# A nanobody against ribosomal protein uL29

The target was the bacterial large ribosomal subunit protein uL29.

Target sequence: MKLTAKELREFTDKELEQKLYELKEELFNLNFRKVTSHLEDTSVIKKTKKNIARVLTVMRERELEEVNSEKE

Starting nanobody, numbered sequentially along the chain: QVQLQESGGGLVQAGGSLRLSCKASGITLSSVDTTWYRQAPGKERELVALISSSGSTMTVDSVKGRFTISRDNVQNTVYLEMNNLKPEDTAVYYCNAGDLITGEEYWGQGTQVTVSS

Computed backbone of the complex, before any changes:
Amino acid sequence: MKLTAKELREFTDKELEQKLYELKEELFNLNFRKVTSHLEDTSVIKKTKKNIARVLTVMRERELEEVNSEKE
Amino acid sequence: QVQLQESGGGLVQAGGSLRLSCKASGITLSSVDTTWYRQAPGKERELVALISSSGSTMTVDSVKGRFTISRDNVQNTVYLEMNNLKPEDTAVYYCNAGDLITGEEYWGQGTQVTVSS
């Protein structure tokens, strides 16, 4: 599943945390299948890591916005 | 410095039970994935069981129903409870702590498990 930063920016903080949890669980399962030779297409691991990176980027953007607002 | 120390190995009769421990310092096991591997003489190291940071577990088919992985967050320790042990389970068992996103990983020194027939 492809996640865009635009879609993720519409998530609440709690929804972002839940999505990160789900993606980490997916990566965990994919790695298990890879290590036990039950995963034929390893490109899904890269896609999952990219989705995790997108979620982390949006979460980081919100942290920076929060810090800047408090300084104002 | 990260350290992982395995313990609980030993000599046991077939059908017996052991509980292995992997105690960590310098890293919080609830923040990473923890994996038990084993390596028998002359064989490649193989995955046995793993537990995610959130507590989800997976075990390989050859030990399913016999081995259980768990974590105690207060003691910062991951366990491998091994029941109905067989001679083919004889190996050095290693604990691995790692982050699949960053590629960071750490290994313990291993603990010997010997199952006699």
């Amino acid at each position: 599943m492809k996640l865009t930063a635009k879609e993720l920016r519409e998530f609440t903080d709690k929804e972002l945390e839940q999505k990160l949890y789900e993606l980490k669980e997916e990566l965990f399962n994919l790695n298990f299948r890879k290590v036990t030779s039950h995963l034929e297409d390893t490109s899904v691991i890269k896609k999952t890591k990219k989705n995790i990176a997108r979620v982390l980027t949006v979460m980081r953007e919100r942290e920076l916005e929060e810090v800047n607002s408090e300084k104002e | 410095q990260v350290q992982l120390q395995e313990s609980g190995g030993g000599l046991v009769q077939a059908g017996g039970s052991l509980r292995l421990s992997c105690k960590a310092s310098g890293i919080t096991l609830s923040s990473v994935d923890t994996t038990w591997y084993r390596q028998a003489p002359g064989k490649e190291r193989e995955l046995v069981a793993l537990i995610s940071s959130s507590g989800s577990t997976m075990t390989v088919d050859s030990v399913k129903g016999r081995f259980t992985i768990s974590r105690d967050n207060v003691q910062n320790t991951v366990y491998l409870e091994m029941n109905n042990l067989k001679p083919e389970d004889t190996a050095v068992y290693y604990c691995n702590a790692g982050d699949l996103i960053t590629g960071e990983e750490y290994w313990g020194q291993g603990t010997q498990v010997t199952v006699s027939s």

All structures and binding effects described here were predicted by computer, and none was measured in a laboratory.

## The CDR2 loop

Let's begin with L50Y, in the nanobody's CDR2, which was far inferior to the starting design by the score. The leucine had rested against the target's F28 and F32, and with tyrosine the complex could not be modelled reliably. Another ring may look tempting beside two phenylalanines, but there was probably no room for it.

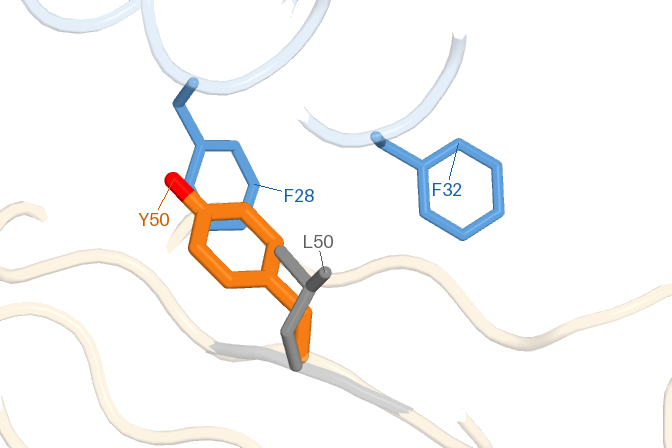
L50Y laid onto the earlier pose near target F28 and F32, with the old side chain gray, the new one orange and target residues blue. Only one of the repeated predictions is pictured each time, with dashes for its possible hydrogen bonds; a bond that most other predictions lack is treated as absent in the text.

Next came S54R, which scored about level with the starting design. The serine had touched target Y21 and hydrogen-bonded to target E25. Arginine kept the Y21 contact, formed a salt bridge with E25, and reached target K24, bonding to its backbone. Meanwhile, the binder's S52 lost its hydrogen bond to E25, so gains and losses may have cancelled. We kept the serine.

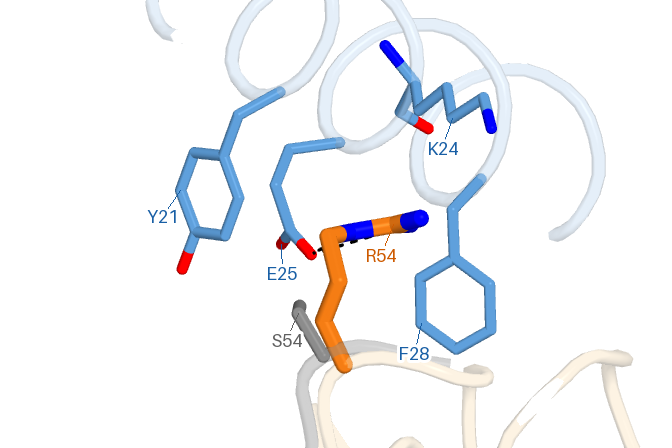
S54R with target Y21, K24, E25 and F28.

## Position 100 in CDR3

In round three, L100N proved inferior to the starting design by the score. The binder's leucine had nestled against target L27 and N31, while its backbone hydrogen-bonded to target K49. Asparagine gave no dependable pose. It is close to leucine in size, which suggests that the site needed a greasy surface.

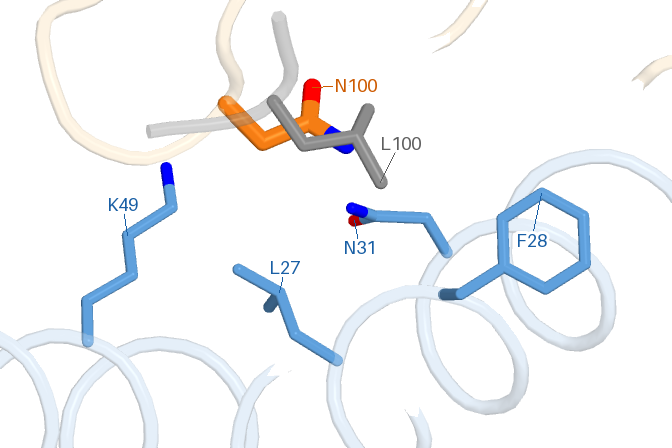
L100N with target L27, F28, N31 and K49.

The score also rated L100Y inferior to the starting design. Tyrosine offered plenty of nonpolar surface, yet its placement was too uncertain for us to read contacts. A broad, flat ring may have fitted poorly where the branched leucine had met target L27.

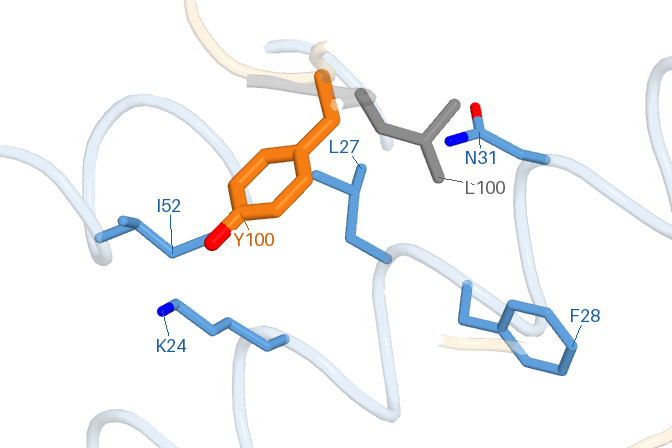
L100Y with target K24, L27, F28, N31 and I52.

L100S was likewise inferior by the score, and it too lacked a trustworthy pose. Serine is small and polar, so it presumably could not replace leucine's packing against target L27 and N31.

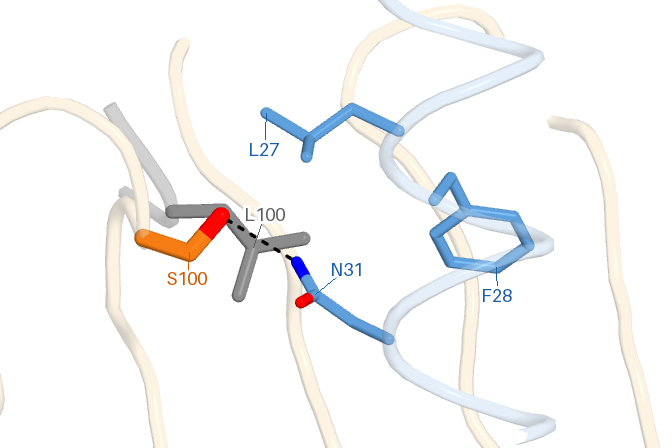
L100S with target L27, F28 and N31.

With L100D, the score again came out inferior to that of the starting design. You might expect aspartate to welcome the target's nearby K49, but no convincing complex emerged. The original bond to K49 came from the binder's backbone, and a charge was probably a poor substitute for leucine's nonpolar side chain. L100 stayed.

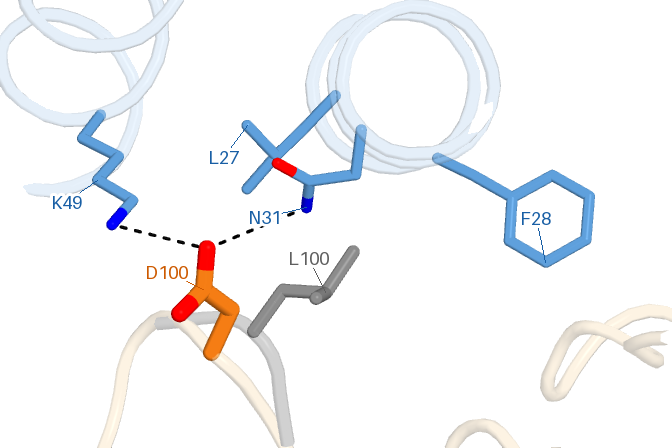
L100D with target L27, F28, N31 and K49.

## Around the target's E25 and F28

Back in CDR2, S52N was superior to the starting design by the score and became the best design so far. Like serine, asparagine hydrogen-bonded to target E25 and lay against target F28. Elsewhere, the binder's S56 gained contact with F28, while its I101 lost contact with target K24. The slightly longer amide may have settled the loop more snugly against the ring.

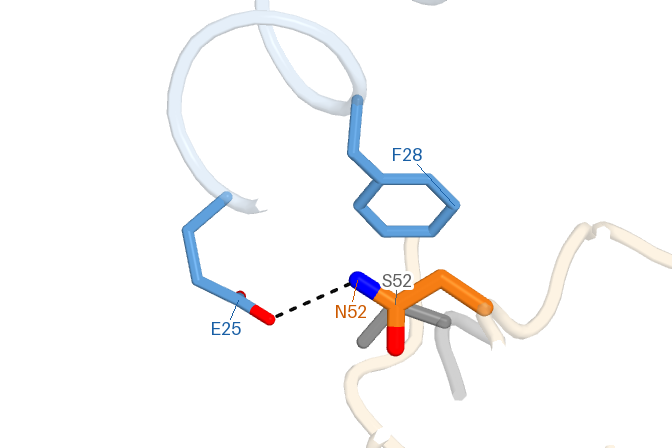
S52N with target E25 and F28.

On that new background, N52L scored as far inferior, and the model lost any reliable binding arrangement. Leucine could in principle cover target F28, but it cannot donate a side-chain hydrogen bond to target E25. Leaving that carboxylate beside a greasy group was probably costly.

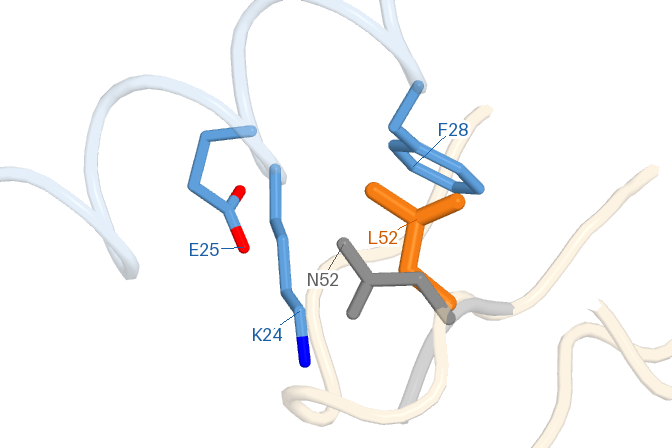
N52L laid onto the earlier pose, with target K24, E25 and F28.

## The neighbor in CDR3

By the score, I101R was far inferior to the best design so far. The binder's isoleucine had only grazed target K24, L27, K49 and I52, and the arginine variant had no credible pose. Such light contacts hardly explain so large a drop. One possibility is that a long, positive side chain was unwelcome near two lysines.

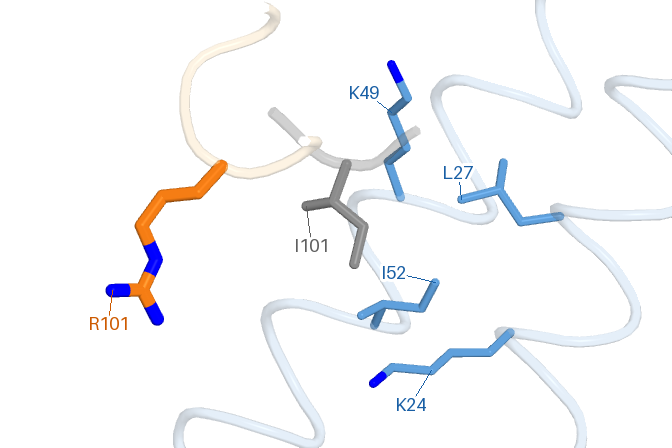
I101R laid onto the earlier pose, with target K24, L27, K49 and I52.

## Between the target's F28 and F32

Round ten brought M58L in CDR2, which the score judged superior to the best design so far. Methionine had contacted target F28 and F32. Leucine held both and added target N29, perhaps because its branched, less flexible shape fitted this stretch of helix more closely. We carried it forward along with N52.

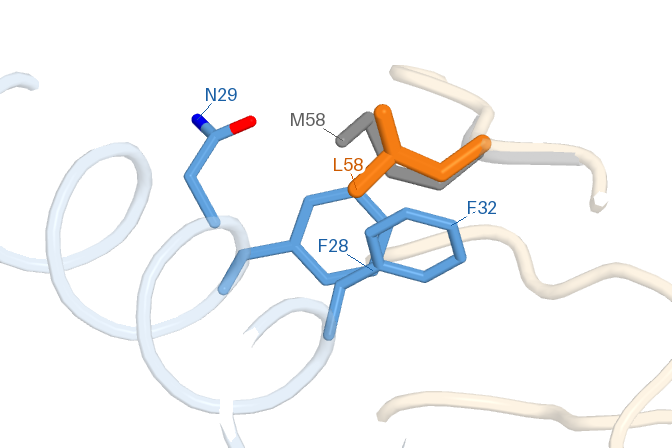
M58L with target F28, N29 and F32.

At the same position, L58S was far inferior by the score. Where leucine had spanned target F28, N29 and F32, serine left us without a pose we could trust. Since both methionine and leucine had been accommodated, the site seemed to need a substantial hydrophobic side chain.

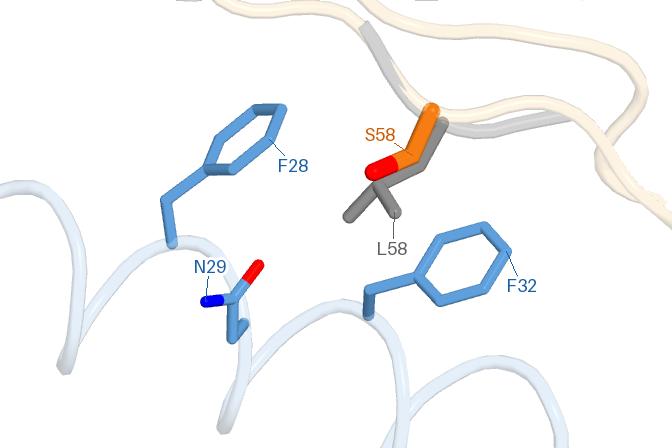
L58S with target F28, N29 and F32.

## Across the two loops

N52L came up again, now with L58 in place, and was once more far inferior by the score. The complex was again uncertain. The change at binder position 58 evidently did not make up for removing asparagine's hydrogen bond to target E25.

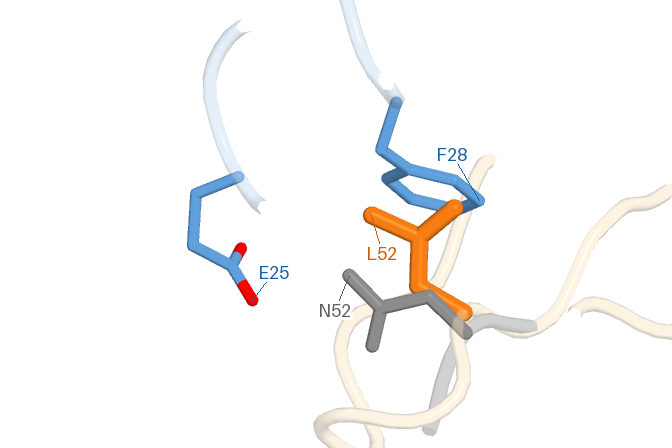
N52L laid onto the pose of the L58 design, with target E25 and F28.

In CDR3, L100F scored as far inferior to the best design so far. This time we could inspect the contacts. Phenylalanine kept the packing on target N31 and the backbone bond to target K49, but lost target L27. The binder's D33, in CDR1, also came away from target F28. Hydrophobicity alone was apparently not enough, and the ring may have disturbed the surrounding fit.

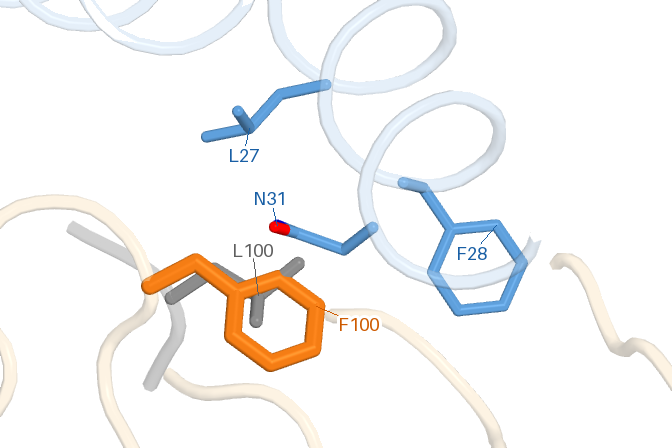
L100F with target L27, F28 and N31.

The score placed S56V, in CDR2, far below the best design so far, a greatly inferior result. Valine still touched target F28 but could not make serine's hydrogen bond to target E25. Notice that the binder's S54 also lost its own bond to E25 and its contact with target Y21. These polar residues seemed to work as a group, with one helping to position another.

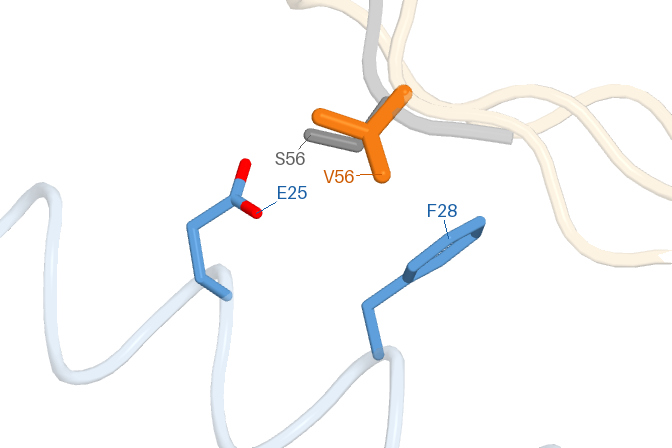
S56V with target E25 and F28.

N52V, too, was far inferior by the score, with no well-defined pose. Valine is smaller than leucine, so excess bulk alone was an unlikely explanation for the losses here. Neither could offer target E25 the hydrogen bond that serine and asparagine had supplied.

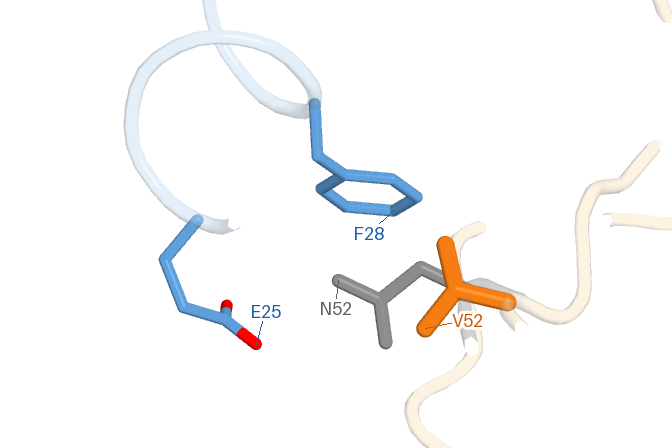
N52V with target E25 and F28.

Then came L50T, which was superior by the score and took over as the best design so far, with N52 and L58 retained. Threonine kept leucine's contact with target F28 and gave up the one with target F32, so the contacts do not explain the gain. Taken with the tyrosine result, it suggests that this position was crowded and suited a compact side chain.

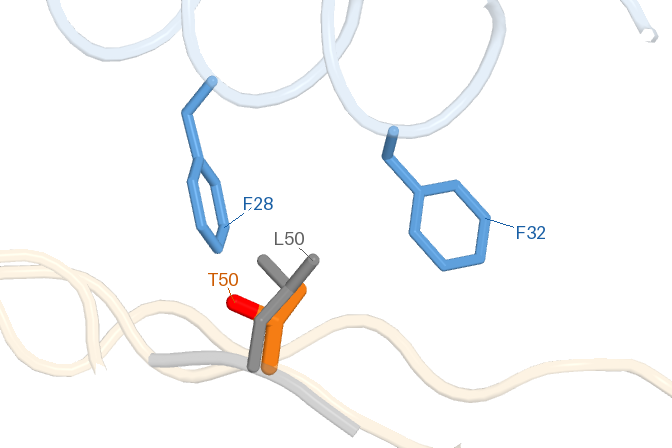
L50T with target F28 and F32.

On the T50 background, L100Y was inferior by the score, as it had been earlier. Here it did yield a readable pose, with packing on target N31 and the backbone bond to target K49 intact. Like phenylalanine, it lost target L27, supporting the idea that leucine's shape mattered for reaching that residue.

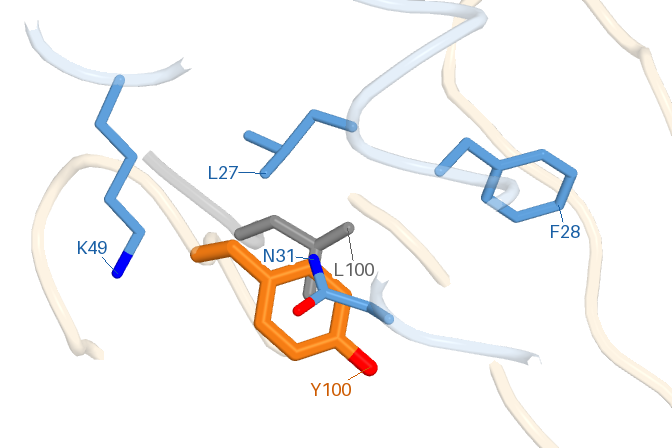
L100Y with target L27, F28, N31 and K49.

For N52K, the score was far inferior to that of the best design so far. Asparagine had bonded to target E25 while lying against target F28, and lysine produced no reliable complex. Although its charge complements glutamate, it was probably too long for a spot that suited short, neutral hydrogen-bond donors.

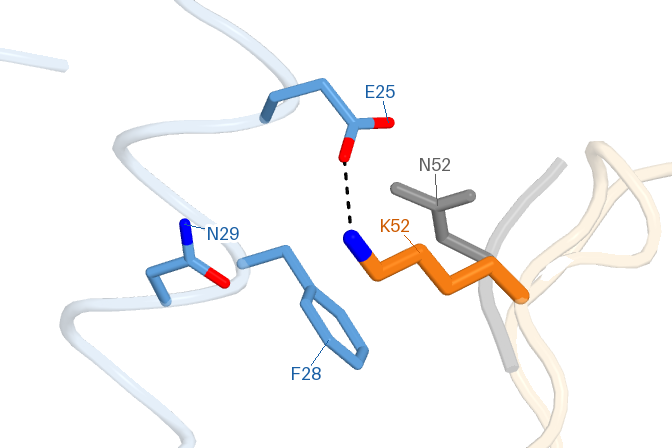
N52K with target E25, F28 and N29.

## The whole interface

The best design overall carried L50T+S52N+M58L and was far superior to the starting nanobody by the score, with a confidently predicted interface.

Final sequence: QVQLQESGGGLVQAGGSLRLSCKASGITLSSVDTTWYRQAPGKERELVATINSSGSTLTVDSVKGRFTISRDNVQNTVYLEMNNLKPEDTAVYYCNAGDLITGEEYWGQGTQVTVSS

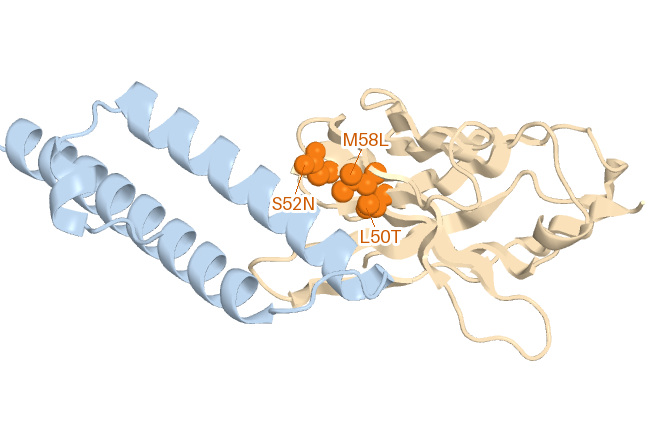
The final complex, with the target pale blue, the binder pale orange and the side chains changed from the start as orange spheres.

So what did this target want? The predictions favored a binder that surrounded the target's F28, as binder D33, T50, N52, S56 and L58 did. Target F32 was covered by binder L58 and the framework's L47 and V60, with L47 also reaching target V35. Among the residues tried, leucine suited binder position 58 best and compact threonine suited position 50. Serine at 58 and tyrosine at 50 were choices to avoid.

Around target E25, the predictions favored short hydrogen-bond donors: binder N52, S54 and S56. Position 54, beside target Y21, tolerated arginine without benefit. Leucine, valine or lysine at 52, and valine at 56, all carried large predicted penalties.

In CDR3, the predictions favored leucine at 100, packed against target L27 and N31 with its backbone bonded to target K49, over every polar, charged or aromatic replacement tried. Beside it, they favored keeping isoleucine at 101 against target I52 and avoiding arginine.